Engineer: The target is a BON domain-containing protein from an Anaerolineales bacterium: MTANDEVMTMEQVEILIRGHIDGHWSEWLGGLQITYVEQDKTRLTGAIADQAMLHGILTKLRDLDAKIISVNLQEGVNHE

The starting nanobody is: QVQLVESGGGLVQPGRSLRLSCAASGYILSGNAVAWYRQAPGKQRELVASIILSWFIDYADSVKGRFTISRDNGKNTVYLQMNSLKPEDTAVYYCNVDDGDYWGQGTQVTVSS

Co-folded model of the target and the binder:
């Protein structure tokens, strides 16, 4: 009976970094969409499954020497 | 008007502790990377610690194990707990938010016998 009540919540993330990251990194960065904004910033957007996935993405950005400006999370839609 | 205000500096003996605060007004810190920098006379400003969210944290090697950065989003404030202070920690400490390049006025920390 609880199978229909089981809900997975994915969060939507916006990560803003200074500078540009080549779009081919998208898959390595968890499939996040890469959009160039303003003169000198890159926005990464998409769904993250959990905090561990987010931590991995942030670690990869740090390994690329990306300067992370902000991380904003919005509760995502439930999966059934 | 964005304003960052550092506080908590002072003159202390080696081995003692201080807690710095960076309170923001006109700006929400919670989603933004916040960092503490310090600058001693005649030296370049250097990164001390940075925090993203409440858990993605980095420290300069010279302070690792002695300093702890944290944030309280309900108070829109970031802290730097400084333990086991050494004379080498003497500097003006600045709070920084990279988005918009906002800096506080700085708070002086002096560690001296």
């Amino acid at each position: 009976m609880t199978a229909n009540d089981e809900v997975m919540t994915m969060e939507q993330v916006e990560i803003l970094i200074r500078g540009h990251i080549d779009g081919h990194w998208s898959e390595w960065l968890g499939g996040l969409q890469i959009t160039y904004v303003e003169q000198d910033k890159t926005r990464l957007t998409g769904a993250i499954a959990d905090q561990a996935m987010l931590h991995g993405i942030l670690t990869k950005l740090r390994d690329l020497d990306a300067k992370i400006i902000s991380v904003n999370l919005q509760e995502g839609v439930n999966h059934e | 008007q964005v304003q960052l205000v550092e506080s908590g500096g002072g003159l202390v003996q080696p081995g003692r502790s201080l807690r710095l605060s960076c309170a923001a007004s006109g700006y929400i810190l919670s989603g933004n990377a916040v960092a503490w920098y310090r600058q001693a006379p005649g030296k370049q400003r250097e990164l001390v610690a940075s925090i993203i969210l409440s858990w993605f944290i980095d420290y300069a090697d010279s302070v690792k194990g002695r300093f702890t950065i944290s944030r309280d989003n309900g108070k829109n404030t970031v802290y730097l707990q400084m333990n086991s202070l050494k004379p080498e920690d003497t500097a003006v400490y600045y709070c920084n938010v990279d988005d918009g390049d906002y800096w506080g006025q700085g708070t002086q920390v002096t560690v001296s016998s």

How does it sit?

Analyst: All structures and binding outcomes here are computed predictions, with no assay behind them. Numbering is sequential along each chain, not an antibody scheme.

In CDR1, G31 and A33 make backbone-to-backbone hydrogen bonds with the target's strand residues V71 and I69. In CDR2, I52 and L53 rest on target V71, with I52 also reaching I68. Binder W55 and F56 lie against a target helix spanning Q51 to R62, and binder D58 forms a salt bridge with that arginine. In CDR3, D98 and D99 pair with the target's R18 and K41, respectively.

Engineer: What does W55S do?

Analyst: It scores far below the starting design, our reference. The tryptophan covers the target's Q51, L54, H55 and L58, whereas the serine mutant has no reliable pose. Serine is probably too small and polar to cover that helix surface.

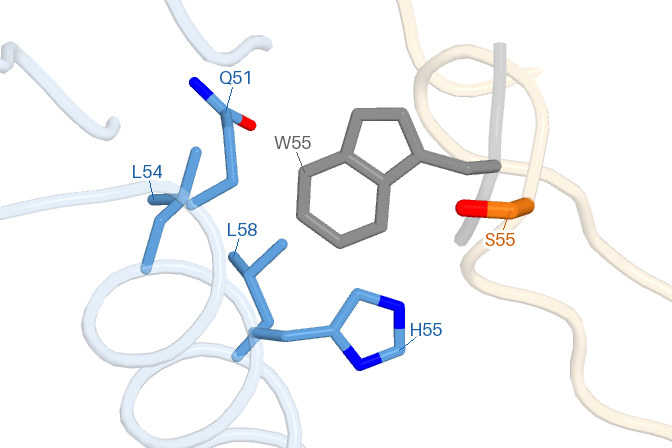
W55S beside target Q51, L54, H55 and L58, with the old side chain gray, the new one orange and target residues blue. Only one of the repeated predictions is pictured each time, with dashes for its possible hydrogen bonds; the discussion ignores those that don't recur across predictions.

Engineer: How about I52L, D99Q and D101E together?

Analyst: They are predicted to strengthen binding, and this mutant becomes the reference. L52 adds target L58 and S70 to the isoleucine's contacts. Q99 gives up the K41 salt bridge but lies along target R18, K67, I68 and I69, hydrogen bonding to the I68 backbone. The longer E101 forms a salt bridge with R18, where aspartate had no lasting contact. Binder L53 loses target V71, and D98 loses K67. No single swap can take the credit.

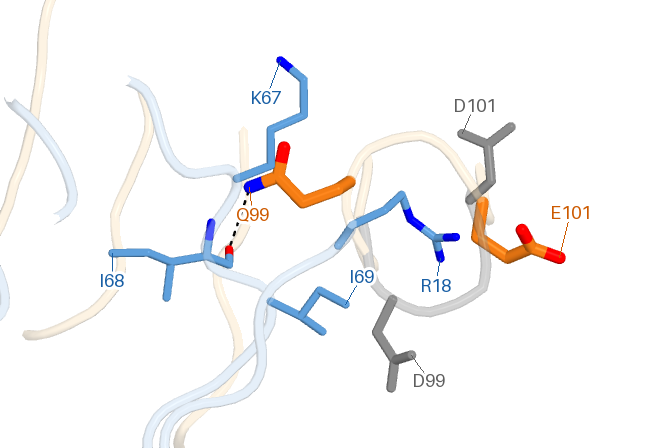
D99Q and D101E near target R18, K67, I68 and I69, with the old binder laid onto the new pose.

Engineer: And A33M?

Analyst: A predicted gain, so it joins the reference. Methionine keeps alanine's backbone bond to target I69, while binder L52 loses target I68 and Q99 loses I69. These contacts don't explain the improvement.

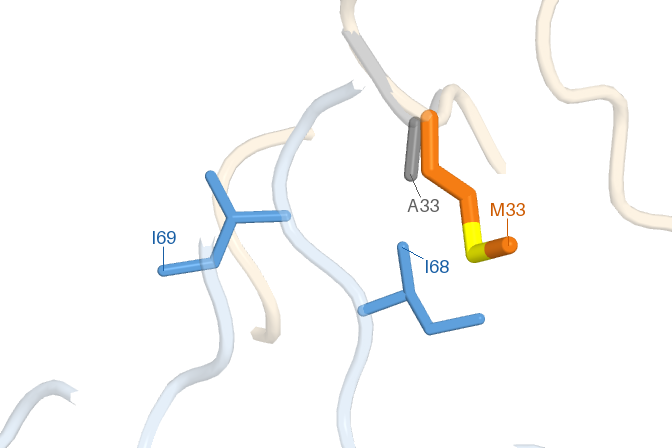
A33M beside target I68 and I69.

Engineer: What happens with F56I?

Analyst: It is predicted to destabilize the complex severely. Phenylalanine lies against target L58, T59 and R62, but isoleucine leaves the placement uncertain. Greasiness alone seems insufficient: a flat ring may suit the helix and the arginine's long side chain better.

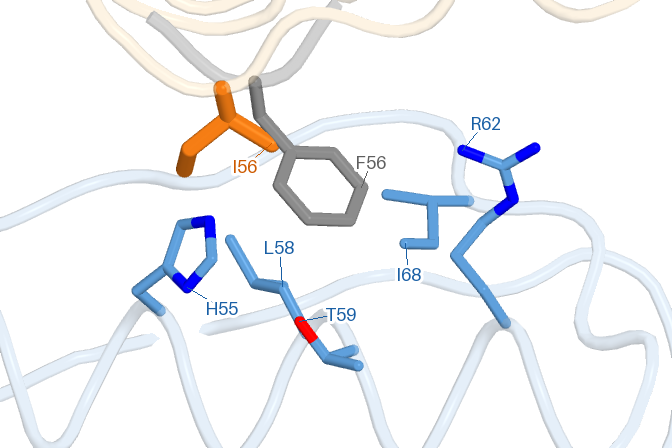
F56I among target H55, L58, T59, R62 and I68.

Engineer: Suppose we combine L52W, F56M and Q99E.

Analyst: That mutant scores far below the reference, with no dependable pose. Tryptophan may crowd the leucine's site by target L58 and V71, methionine removes the ring at the helix, and glutamate cannot donate a hydrogen bond as glutamine's amide can. Any of these could be responsible.

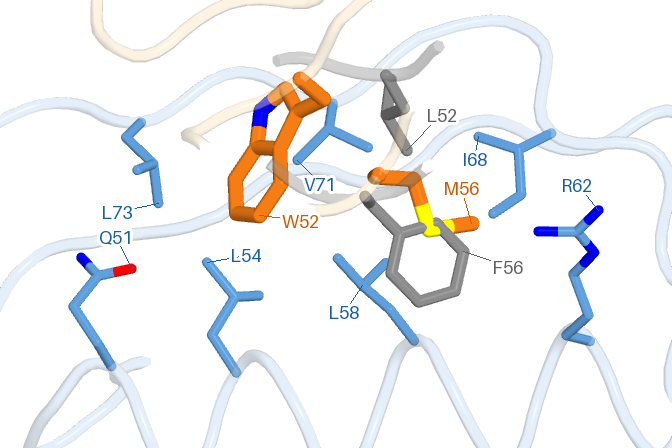
L52W and F56M near target L54, L58, R62, I68 and V71.

Engineer: What about G31K, F56Y and D58P?

Analyst: Together they are expected to reduce affinity sharply, and the binder finds no clear placement. Lysine adds bulk where glycine bonds to target V71, tyrosine brings a hydroxyl to the helix contact, and proline removes the charge paired with target R62. Their effects can't be separated.

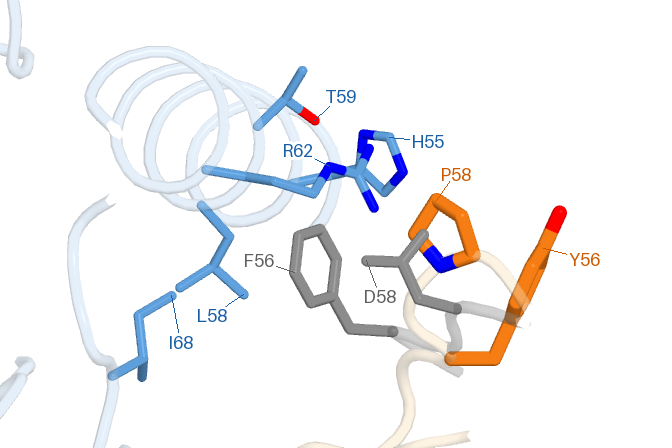
F56Y and D58P near target L58, T59 and R62, with the mutant laid onto the reference pose.

Engineer: How does D98K fare?

Analyst: It is a large predicted loss. Aspartate touches target I69 and holds R18 through a salt bridge and a backbone hydrogen bond; the lysine mutant has no trustworthy pose. A longer, positive side chain plausibly fits poorly near the target's R18 and K41.

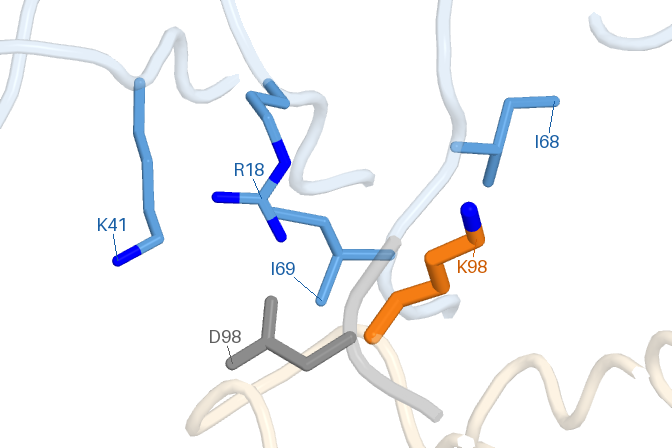
D98K beside target R18, K41, I68 and I69.

Engineer: And N32H, in CDR1?

Analyst: It is predicted to stabilize the complex and is carried forward. Asparagine only grazes target I69 and S70, whereas histidine settles against S70, perhaps because its ring offers more surface. The gain comes even though D98 loses its salt bridge with target R18 and Q99 stops packing against that residue.

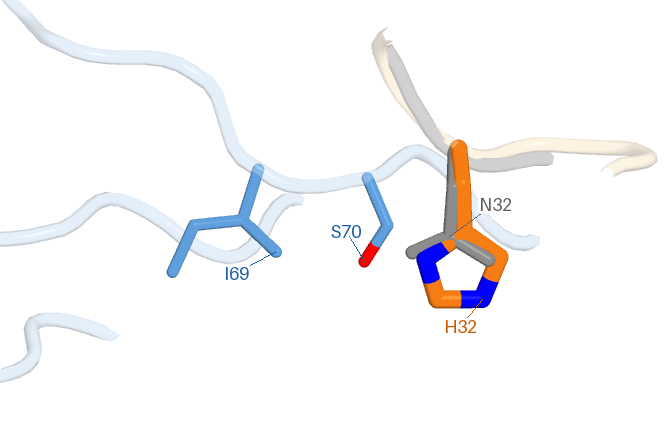
N32H beside target I69 and S70.

Engineer: What does I28T change?

Analyst: It scores about level with the reference, which stays. Neither side chain makes lasting contact with the target, which likely explains the tolerance.

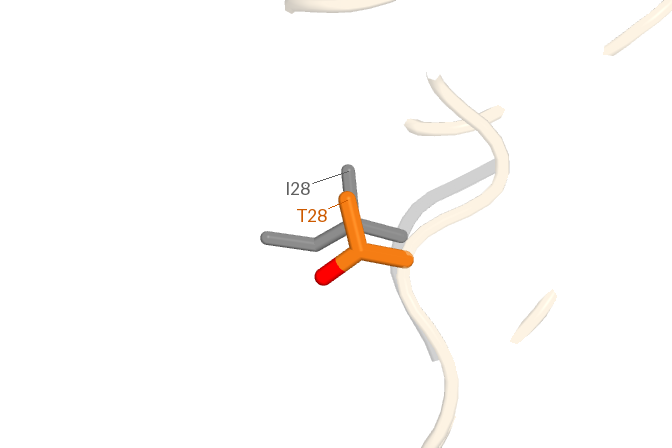
I28T, with no target residue close enough to draw.

Engineer: Take L52R, D98S and Q99M together.

Analyst: They are predicted to weaken binding greatly, leaving no convincing pose. Arginine puts charge where leucine meets the target's nonpolar L58 and V71. Serine removes an acid near target R18, and methionine removes the amide beside the I68 backbone. Which matters most is unresolved.

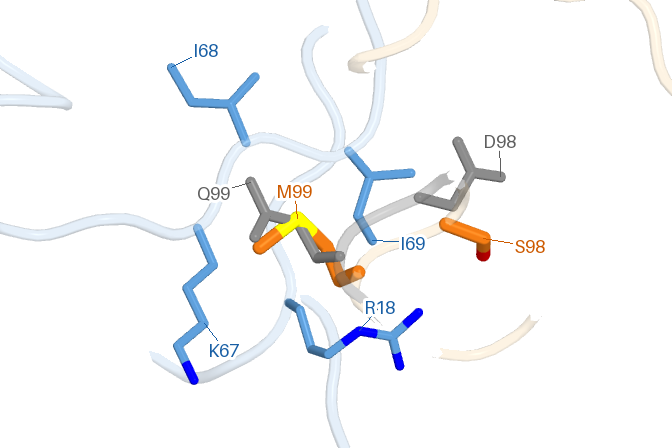
Q99M and D98S near target R18, K67, I68 and I69, with the mutant laid onto the reference pose.

Engineer: What about E101Q?

Analyst: Predicted binding is essentially unchanged, so the reference keeps glutamate. The salt bridge with target R18 becomes a hydrogen bond, suggesting that a neutral polar partner serves about as well.

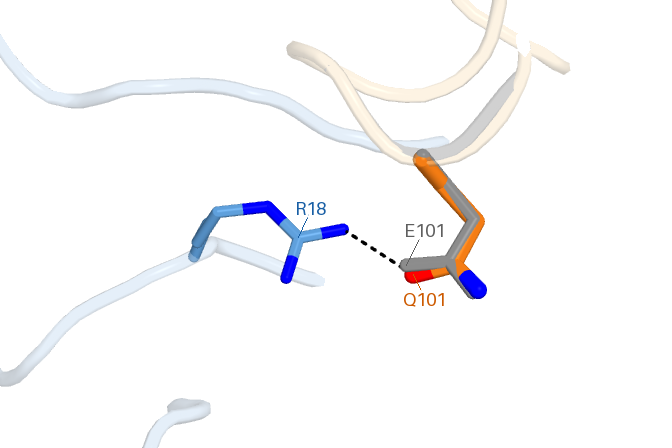
E101Q beside target R18.

Engineer: And L53I?

Analyst: It scores about the same and isn't adopted. Leucine rests on target V71 in this reference, while isoleucine merely brushes target L58. Binder L52 and F56 gain target I68, but F56 loses T59 and binder D58 packs less against R62. These shifts may cancel out.

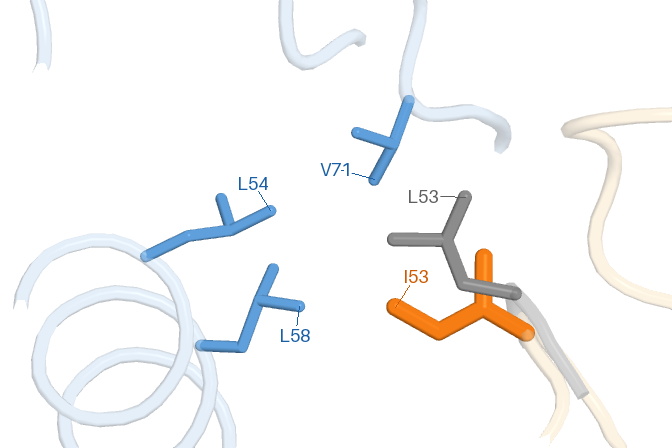
L53I near target L54, L58 and V71.

Engineer: How does D98W compare?

Analyst: It is expected to reduce affinity substantially. Tryptophan keeps the backbone bond to target R18 and the I69 contact, and adds L16 and K41, while binder D58 loses its packing against target R62. The extra contacts don't account for the loss. As with lysine, a large side chain lacking negative charge may suit this basic patch poorly.

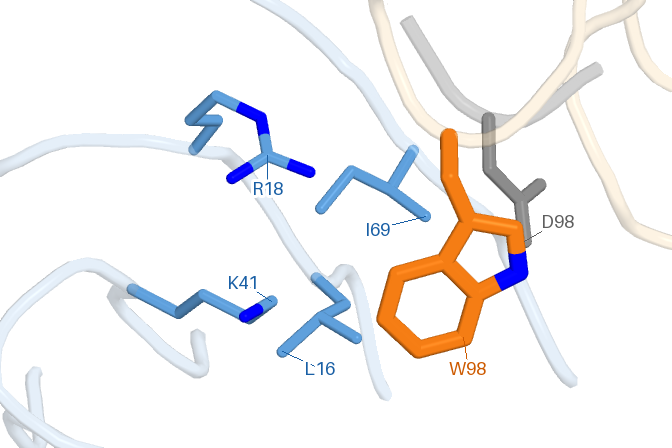
D98W among target L16, R18, K41 and I69.

Engineer: What do L53E, F56Y and D98N do jointly?

Analyst: They score far below the reference, and the pose becomes uncertain. Glutamate brings charge to the nonpolar contact with target V71, tyrosine makes the ring at the helix more polar, and asparagine neutralizes the acid near target R18. Both mutants carrying F56Y fare badly, but neither isolates it.

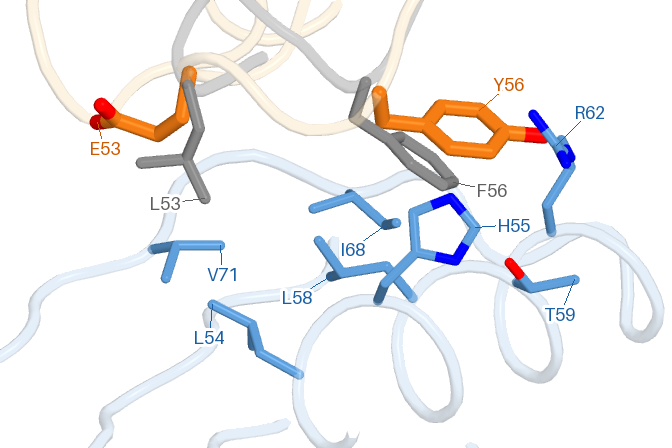
F56Y and L53E near target L58, T59, R62 and V71, with the mutant laid onto the reference pose.

Engineer: And I57T?

Analyst: There is no clear predicted gain or loss, so isoleucine stays. It only skims target R62, while threonine makes a backbone hydrogen bond with it and binder L52 picks up target I68. These additions apparently count for little.

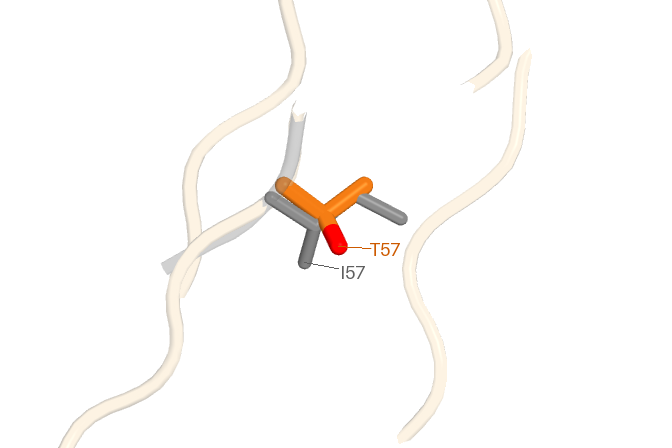
I57T, with no target residue close enough to draw.

Engineer: What happens with L52V?

Analyst: Expected affinity is about the same, and the reference stands. The shorter valine keeps target V71 but no longer reaches L58, so that contact seems dispensable here.

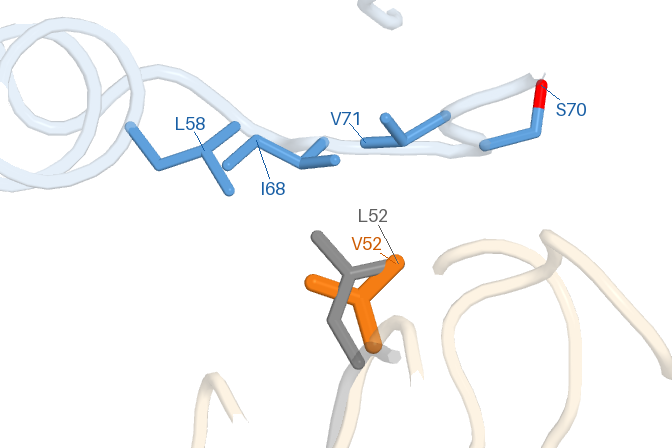
L52V near target L58, I68, S70 and V71.

Engineer: How about G31Y, L52F and Q99E?

Analyst: The combination is predicted to destabilize the complex heavily, with no reliable placement. Rings replace the small glycine and the leucine at target V71 and could crowd the strand, while glutamate may be a poor partner for the target's I68 backbone. No one swap can be blamed.

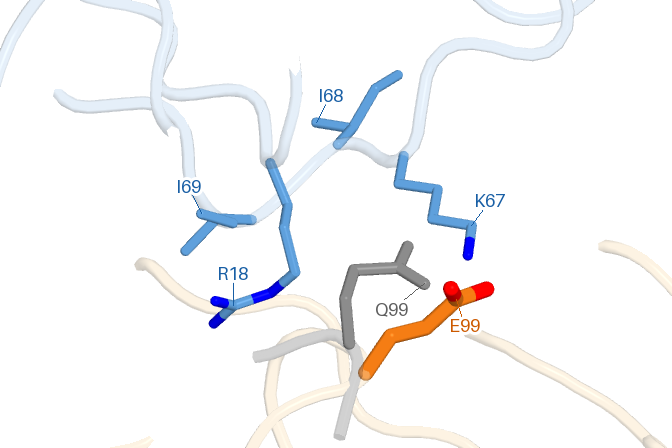
Q99E near target R18, K67, I68 and I69, with the mutant laid onto the reference pose.

Engineer: And Q99Y on its own?

Analyst: It scores below the reference. Tyrosine keeps glutamine's backbone bond to target R18 and its contacts with K67 and I68, but loses I69 and the hydrogen bond to the I68 backbone. Binder L52 gains target I68, apparently without compensating. The flexible amide probably fits this loop better than a rigid ring.

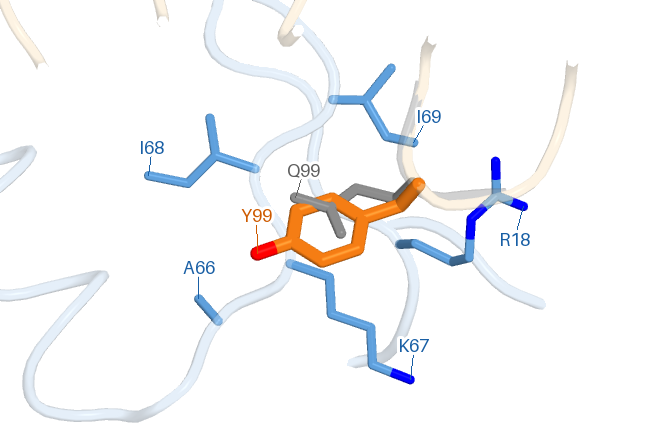
Q99Y beside target R18, A66, K67, I68 and I69.

Engineer: Which design comes out best overall?

Analyst: The one carrying N32H, A33M, I52L, D99Q and D101E. It scores far above the start and has a confidently predicted interface: QVQLVESGGGLVQPGRSLRLSCAASGYILSGHMVAWYRQAPGKQRELVASILLSWFIDYADSVKGRFTISRDNGKNTVYLQMNSLKPEDTAVYYCNVDQGEYWGQGTQVTVSS

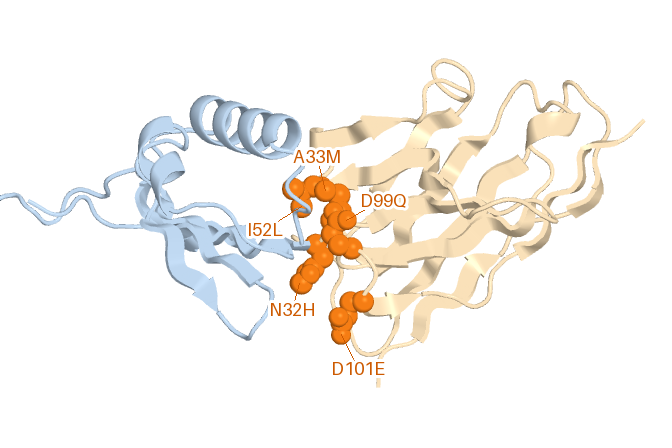
The final complex, with the target pale blue, the binder pale orange and side chains that differ from the start as orange spheres.

Engineer: So what does this target want from a binder?

Analyst: The predictions favor large aromatics against its helix, W55 and F56, with binder D58 paired to target R62. Along its strand, they favor backbone pairing through G31 and M33, with H32 against target S70 and M33 against I68. Binder positions 52 and 53 suit modest aliphatic side chains near target V71. Around target R18 and the K67–I68 loop, they favor aspartate at 98, glutamine at 99, and glutamate or glutamine at 101. Binder positions 28 and 57 tolerate threonine.

The single swaps argue against serine at 55, isoleucine at 56, lysine or tryptophan at 98, and tyrosine at 99. Bulk at 31 or 52 and charge at 52 or 53 also look risky, though that evidence comes only from combined swaps.